# Substitutions at the interface of an antibody Fv and a bacterial recombinase-family protein

## The starting interface

The starting design is an antibody Fv modelled against a bacterial protein containing a resolvase/invertase-type recombinase catalytic domain.

Starting Fv: VH: QVQLVQSGAEVKKPGASVKVSCKAFGYTFTDDFIHWVRQAPGQGLEWVGWINPESGSTNYAQKFQGRVTMTRDTSISTAYMELSRLRSDDTAVYYCAREEGLEFHFDIWGQGTMVTVSS VL: DIQMTQSPSSVSASVGDRVTIACRASESVNNELNWYQQRPGKAPQLLIYATNKRHSGVPSRFSGSGSGTDFTLTINSLQPEDFATYYCQQDTFFQFTFGGGTKLEIK

Target: MKEYKIWAFARSAAPNLPALEEQLADVMREADRRGYIIVNSCMEQKYGTEFWRPDLFAMLTAVQQGRVNAVMVQSLDRLSHDITILYRILRFLQNYSAVLITTETNLQYELYLTGLESRILARTARTGKRVPWEVAVDAN

Heavy- and light-chain residues carry the prefixes H: and L:, and target residues have none. Numbering is sequential along each chain and follows no antibody scheme. All structures and changes in binding described here are computed; none is measured.

CDR-H3 lies across a target helix bearing T84, Y87, R88 and R91, where H:E99 and H:E103 pair with the arginines. CDR-H2 meets the loop residues F51 and D82. On the light chain, L:E32 forms salt bridges with R91 and R123, while L:F93 and L:F94 cover a hydrophobic patch formed by F57, L60, I89 and F92. Each mutant is made from, and compared with, the best design so far, called the parent.

## CDR-L3 and the heavy-chain loops

H:N52H + L:F93D replaces an asparagine hydrogen-bonded to D82 and a phenylalanine resting against L60, R88, I89 and F92. Predicted binding is greatly reduced, and the mutant has no reliable placement on the target. Burying a carboxylate in a hydrophobic patch is plausibly costly, although the histidine may also contribute.

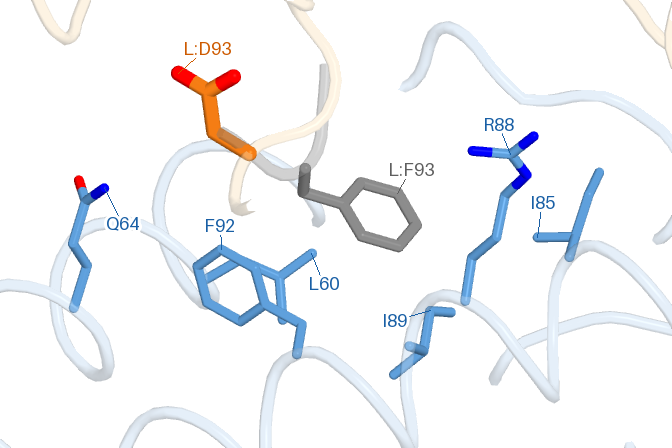
L:F93D, with the old side chain in gray, the new one in orange and target residues including L60, I89 and F92 in blue. These views use one predicted model apiece and draw its polar contacts as dashes; only those that persist from model to model count as bonds in the text.

L:T92V alters a threonine that only grazes Q64 and F92. By the model, this mutant is much less likely to bind, and its pose is uncertain. Valine has nearly the shape of threonine, so the lost hydroxyl may matter to the loop's conformation or solvation; the slight target contacts do not explain so large an effect.

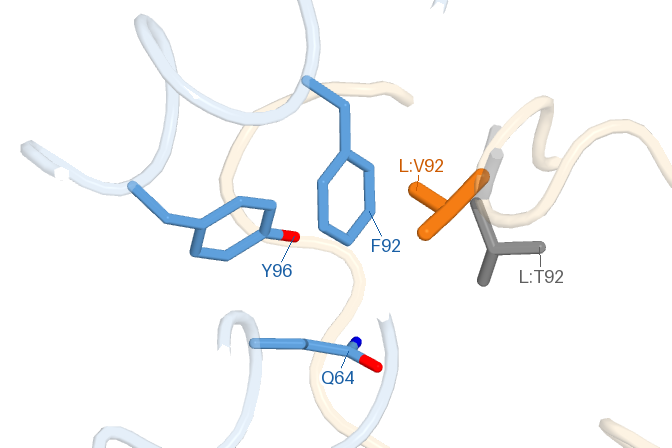
L:T92V beside target residues Q64, F92 and Y96.

H:F33W enlarges a CDR-H1 ring that lies on T84 and R88. Predicted binding is essentially unchanged, and the parent is retained. The indole keeps these neighbours and also reaches I85, so there appears to be room for it, without a clear benefit in this mutant.

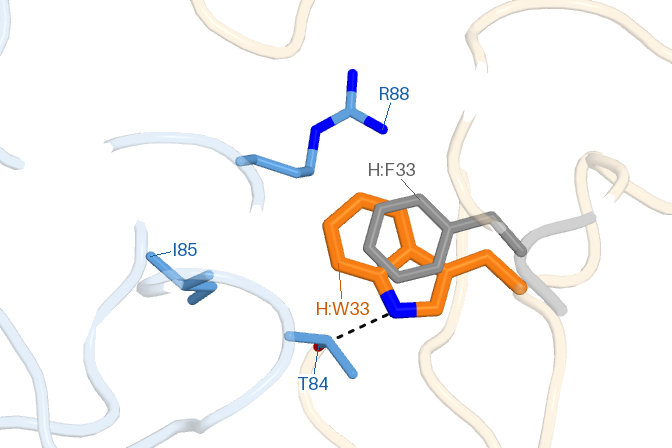
H:F33W with target residues T84, I85 and R88.

H:E103L exchanges a glutamate that hydrogen-bonds to Y87 and forms a salt bridge with R91. The modelled interface deteriorates sharply, leaving no dependable pose. Leucine can make neither polar interaction, which suggests that this arginine-rich surface needs the carboxylate.

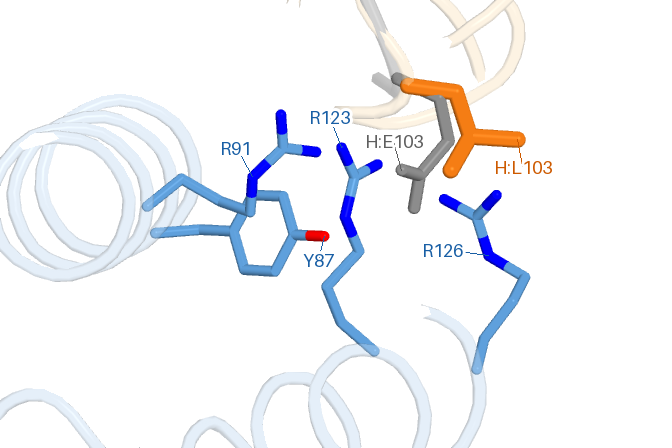
H:E103L laid onto the parent's pose, with target residues Y87, R91, R123 and R126.

L:F96Y adds a hydroxyl to a ring in marginal contact with R88. The substitution is predicted to diminish binding. The complex is too uncertain for new contacts to be assigned; one possibility is that the hydroxyl lacks space or a partner.

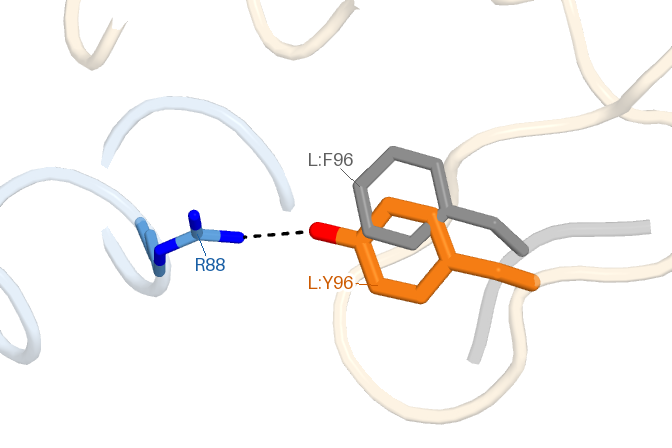
L:F96Y near target residue R88.

L:T92F + L:Q95L changes the threonine bordering Q64 and F92, together with a glutamine that has no persistent target contact. Predicted binding is reduced, and the Fv cannot be placed with confidence. Both substitutions make CDR-L3 less polar, which echoes L:T92V, but their effects cannot be separated.

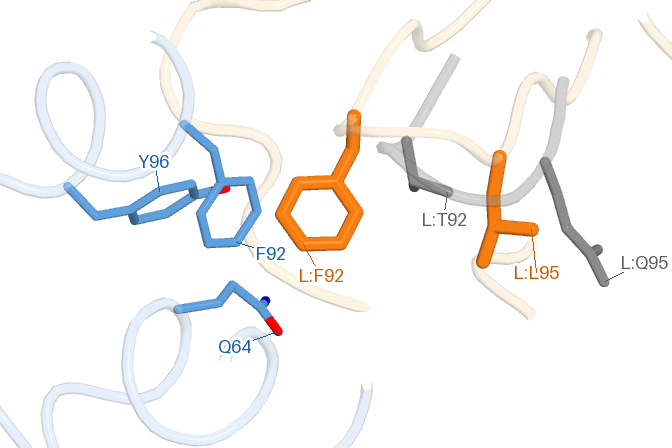
L:T92F + L:Q95L with target residues Q64, F92 and Y96.

H:N59I + L:F93S replaces an asparagine lying against F51 and the ring that contacts L60, R88, I89 and F92. The model rates this mutant less likely to bind and offers no trustworthy pose. Serine, like aspartate earlier, would leave the hydrophobic patch poorly covered, though the isoleucine may share responsibility.

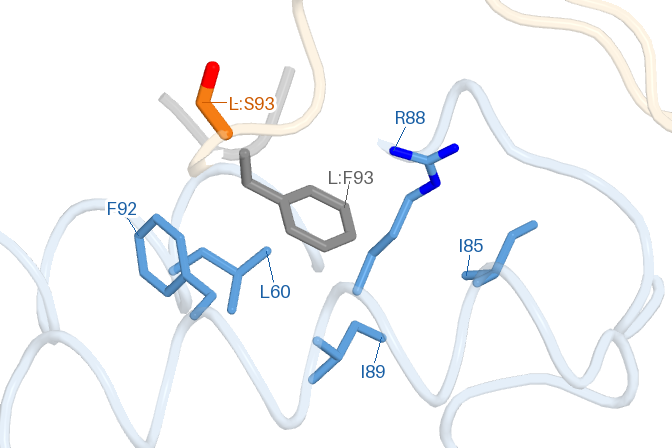
L:F93S facing target residues L60, I85, R88, I89 and F92.

## CDR-H2 and the light-chain rim

H:W50M puts a flexible side chain in place of an indole that touches F51 and I85. The modelled interface is about as good as before, so the parent stays. Methionine retains the F51 contact, but the Fv shifts: H:F33 and H:S57 now meet F51, H:S57 hydrogen-bonds to the T49 backbone, and L:F93 leaves R88 and I89. These gains and losses may roughly cancel.

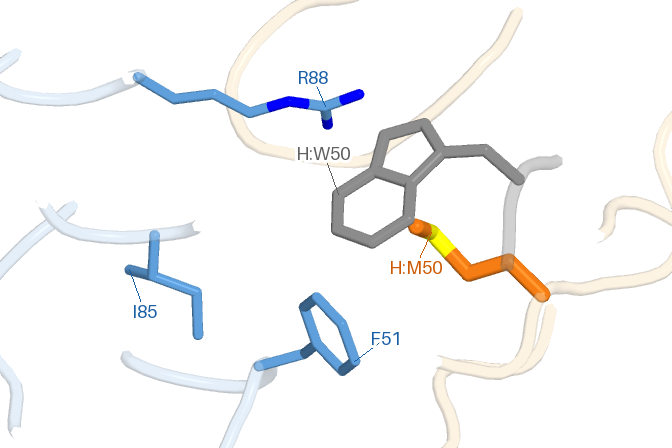
H:W50M with target residues F51, I85 and R88.

L:S28K lengthens a CDR-L1 residue whose backbone hydrogen-bonds to Y96. There is no appreciable change in predicted binding, and the substitution is not kept. The lysine merely brushes Q64 and Y96, and the hydrogen bond is no longer seen, suggesting that this peripheral contact contributes little.

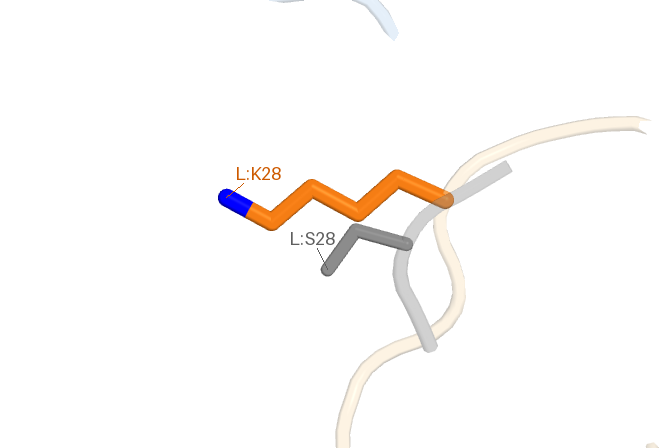
L:S28K, with no target residue near enough to be drawn.

L:T92N introduces an amide at the threonine that skims Q64 and F92. By the model, the mutant is about as likely to bind as the parent, which remains the starting design. The asparagine settles against F92, and L:F93 gains contact with I85. Set beside the valine and phenylalanine mutants, this suggests that the position favors a small polar side chain.

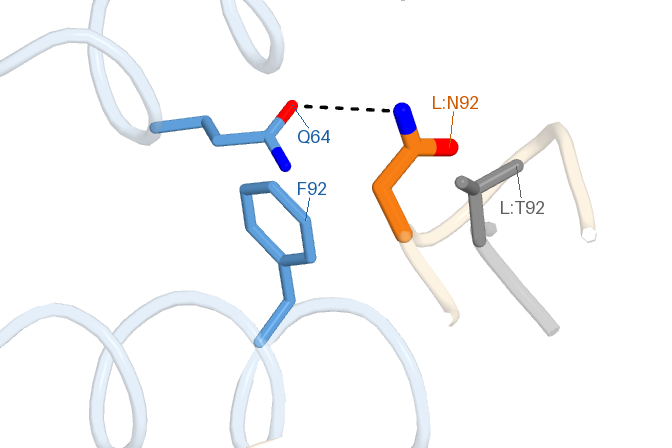
L:T92N beside target residues Q64 and F92.

H:N52S shortens the CDR-H2 side chain that hydrogen-bonds to D82. Predicted binding is improved, and this mutant becomes the parent. Serine preserves the bond, while H:S55 packs against D82 and H:S57 hydrogen-bonds to the T49 backbone. The smaller residue probably lets the loop sit closer, a gain that seems to outweigh bringing H:E54 near the like charge of D82.

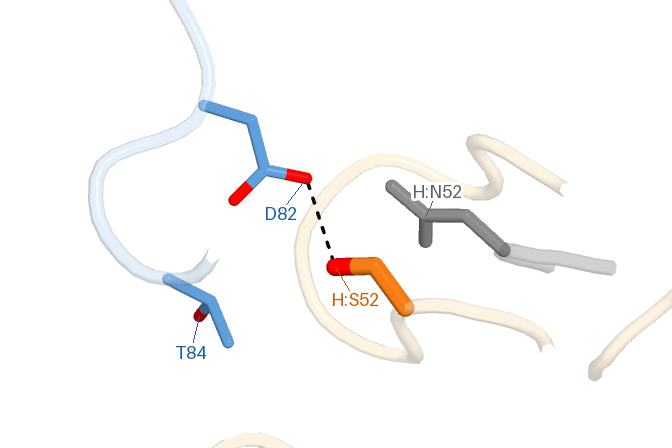
H:N52S with target residues D82 and T84.

## The target helices and their flanking loops

H:E100L + L:F93W changes a glutamate at the fringe of R126 and T127, and a phenylalanine that in this parent lies against L60, T61, Q64 and F92. The modelled interface deteriorates, and neither substitution is carried forward. The leucine makes no lasting target contact, while the tryptophan keeps L60 and F92 but loses T61 and Q64. A poorer fit of the larger ring, the loss of an acid near R126, or both could account for this.

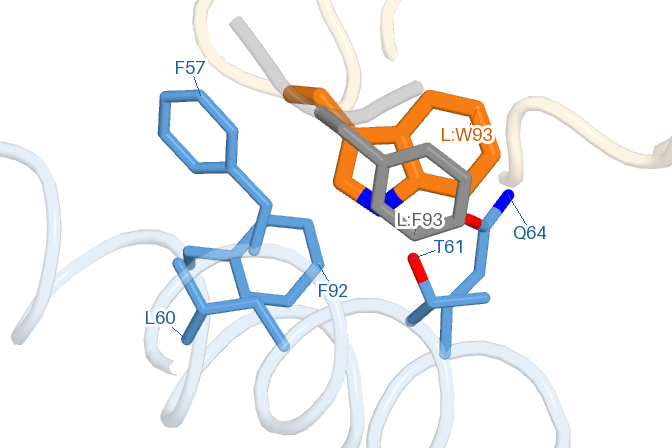
L:F93W among target residues F57, L60, T61, Q64 and F92.

H:F33W + H:S57D replaces the ring now touching T84, I85 and R88, and the serine bonded to the T49 backbone. The pair is predicted to boost binding greatly, and both substitutions join H:N52S in the parent. The tryptophan keeps the packing and adds a hydrogen bond to T84. The aspartate lies against T49 and I85, despite the like charge of nearby D82. H:T58 forms backbone-to-backbone hydrogen bonds with T49 and F51, and H:E54 now packs against D82 without the close approach of their charges.

A better-seated CDR-H2 is a plausible explanation. Because H:F33W alone is neutral in the starting design, the gain may come from H:S57D or from cooperation among the substitutions, including H:N52S; no mutant distinguishes these possibilities.

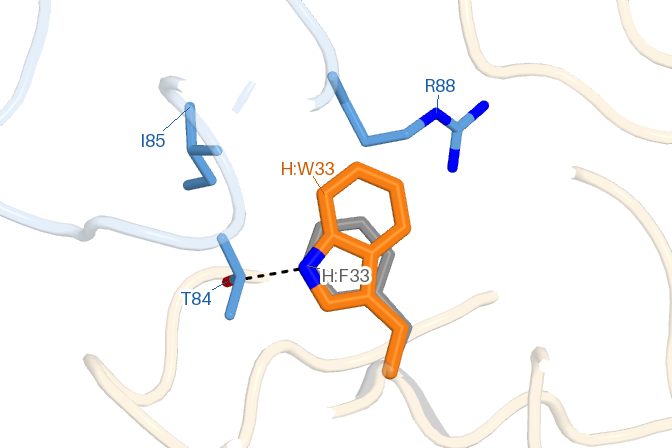
H:F33W with target residues T84, I85 and R88, the previous Fv laid onto the new pose.

H:L102E places a charge at a CDR-H3 leucine that covers T84, Y87 and R88. Predicted binding is strongly reduced, and the parent is kept. The glutamate packs against R91 and forms a salt bridge with it, and the Fv moves. H:D31 pairs with R126, H:F104 reaches F92 and L:F93 meets R88, but H:W33 loses its bond to T84, H:W50 leaves F51 and H:E54 leaves D82. The new salt bridges apparently do not repay the loss of leucine packing and the disturbance of the other heavy-chain loops.

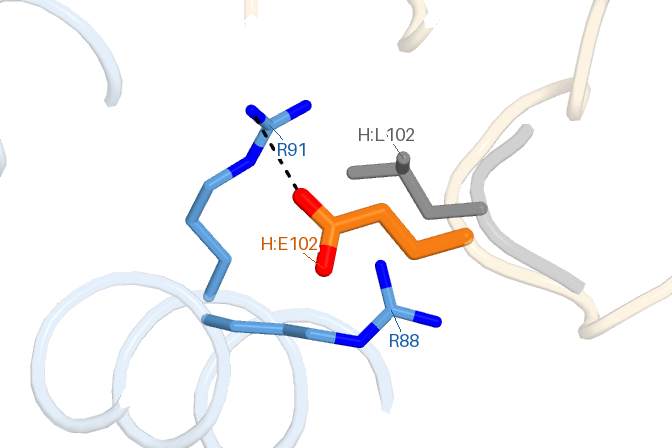
H:L102E with target residues R88 and R91, the parent laid onto the mutant's pose.

## The whole interface

The best design overall is H:F33W + H:N52S + H:S57D. Its interface is modelled with confidence, and its predicted binding is greatly improved over the start.

Final Fv: VH: QVQLVQSGAEVKKPGASVKVSCKAFGYTFTDDWIHWVRQAPGQGLEWVGWISPESGDTNYAQKFQGRVTMTRDTSISTAYMELSRLRSDDTAVYYCAREEGLEFHFDIWGQGTMVTVSS VL: DIQMTQSPSSVSASVGDRVTIACRASESVNNELNWYQQRPGKAPQLLIYATNKRHSGVPSRFSGSGSGTDFTLTINSLQPEDFATYYCQQDTFFQFTFGGGTKLEIK

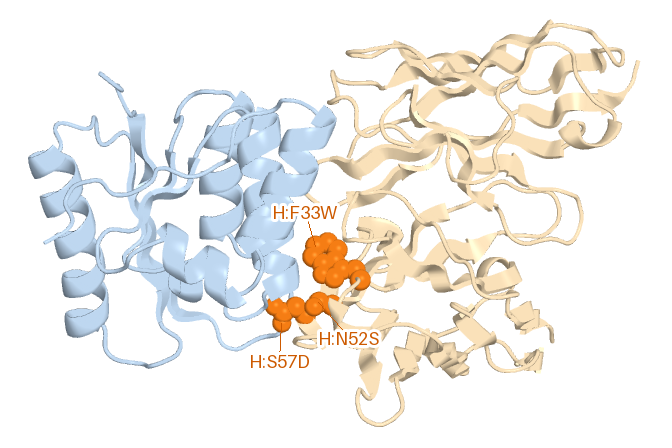
The final complex, with the target in pale blue, the Fv in pale orange and side chains that differ from the start as orange spheres.

The predictions favor a binder that meets the target's arginines with carboxylates and flanks them with nonpolar packing. H:E99 and L:D91 pair with R88, H:E103 with R91 and R123, and L:E32 with R91, while H:L102 and H:F104 lie along the helix bearing R88 and R91. The patch around L60 and F92 is best served, among the designs examined, by the phenylalanines L:F93 and L:F94. Near D82, T84 and the T49–F51 loop, the favored arrangement combines a small hydrogen-bonding residue, H:S52, with H:W33, H:D57 and backbone pairing through H:T58.

The predictions argue against removing the acid at H:E103, adding one at H:L102, making L:T92 hydrophobic or adding a hydroxyl to L:F96. Replacing L:F93 also looks unfavorable, although that evidence comes only from double mutants.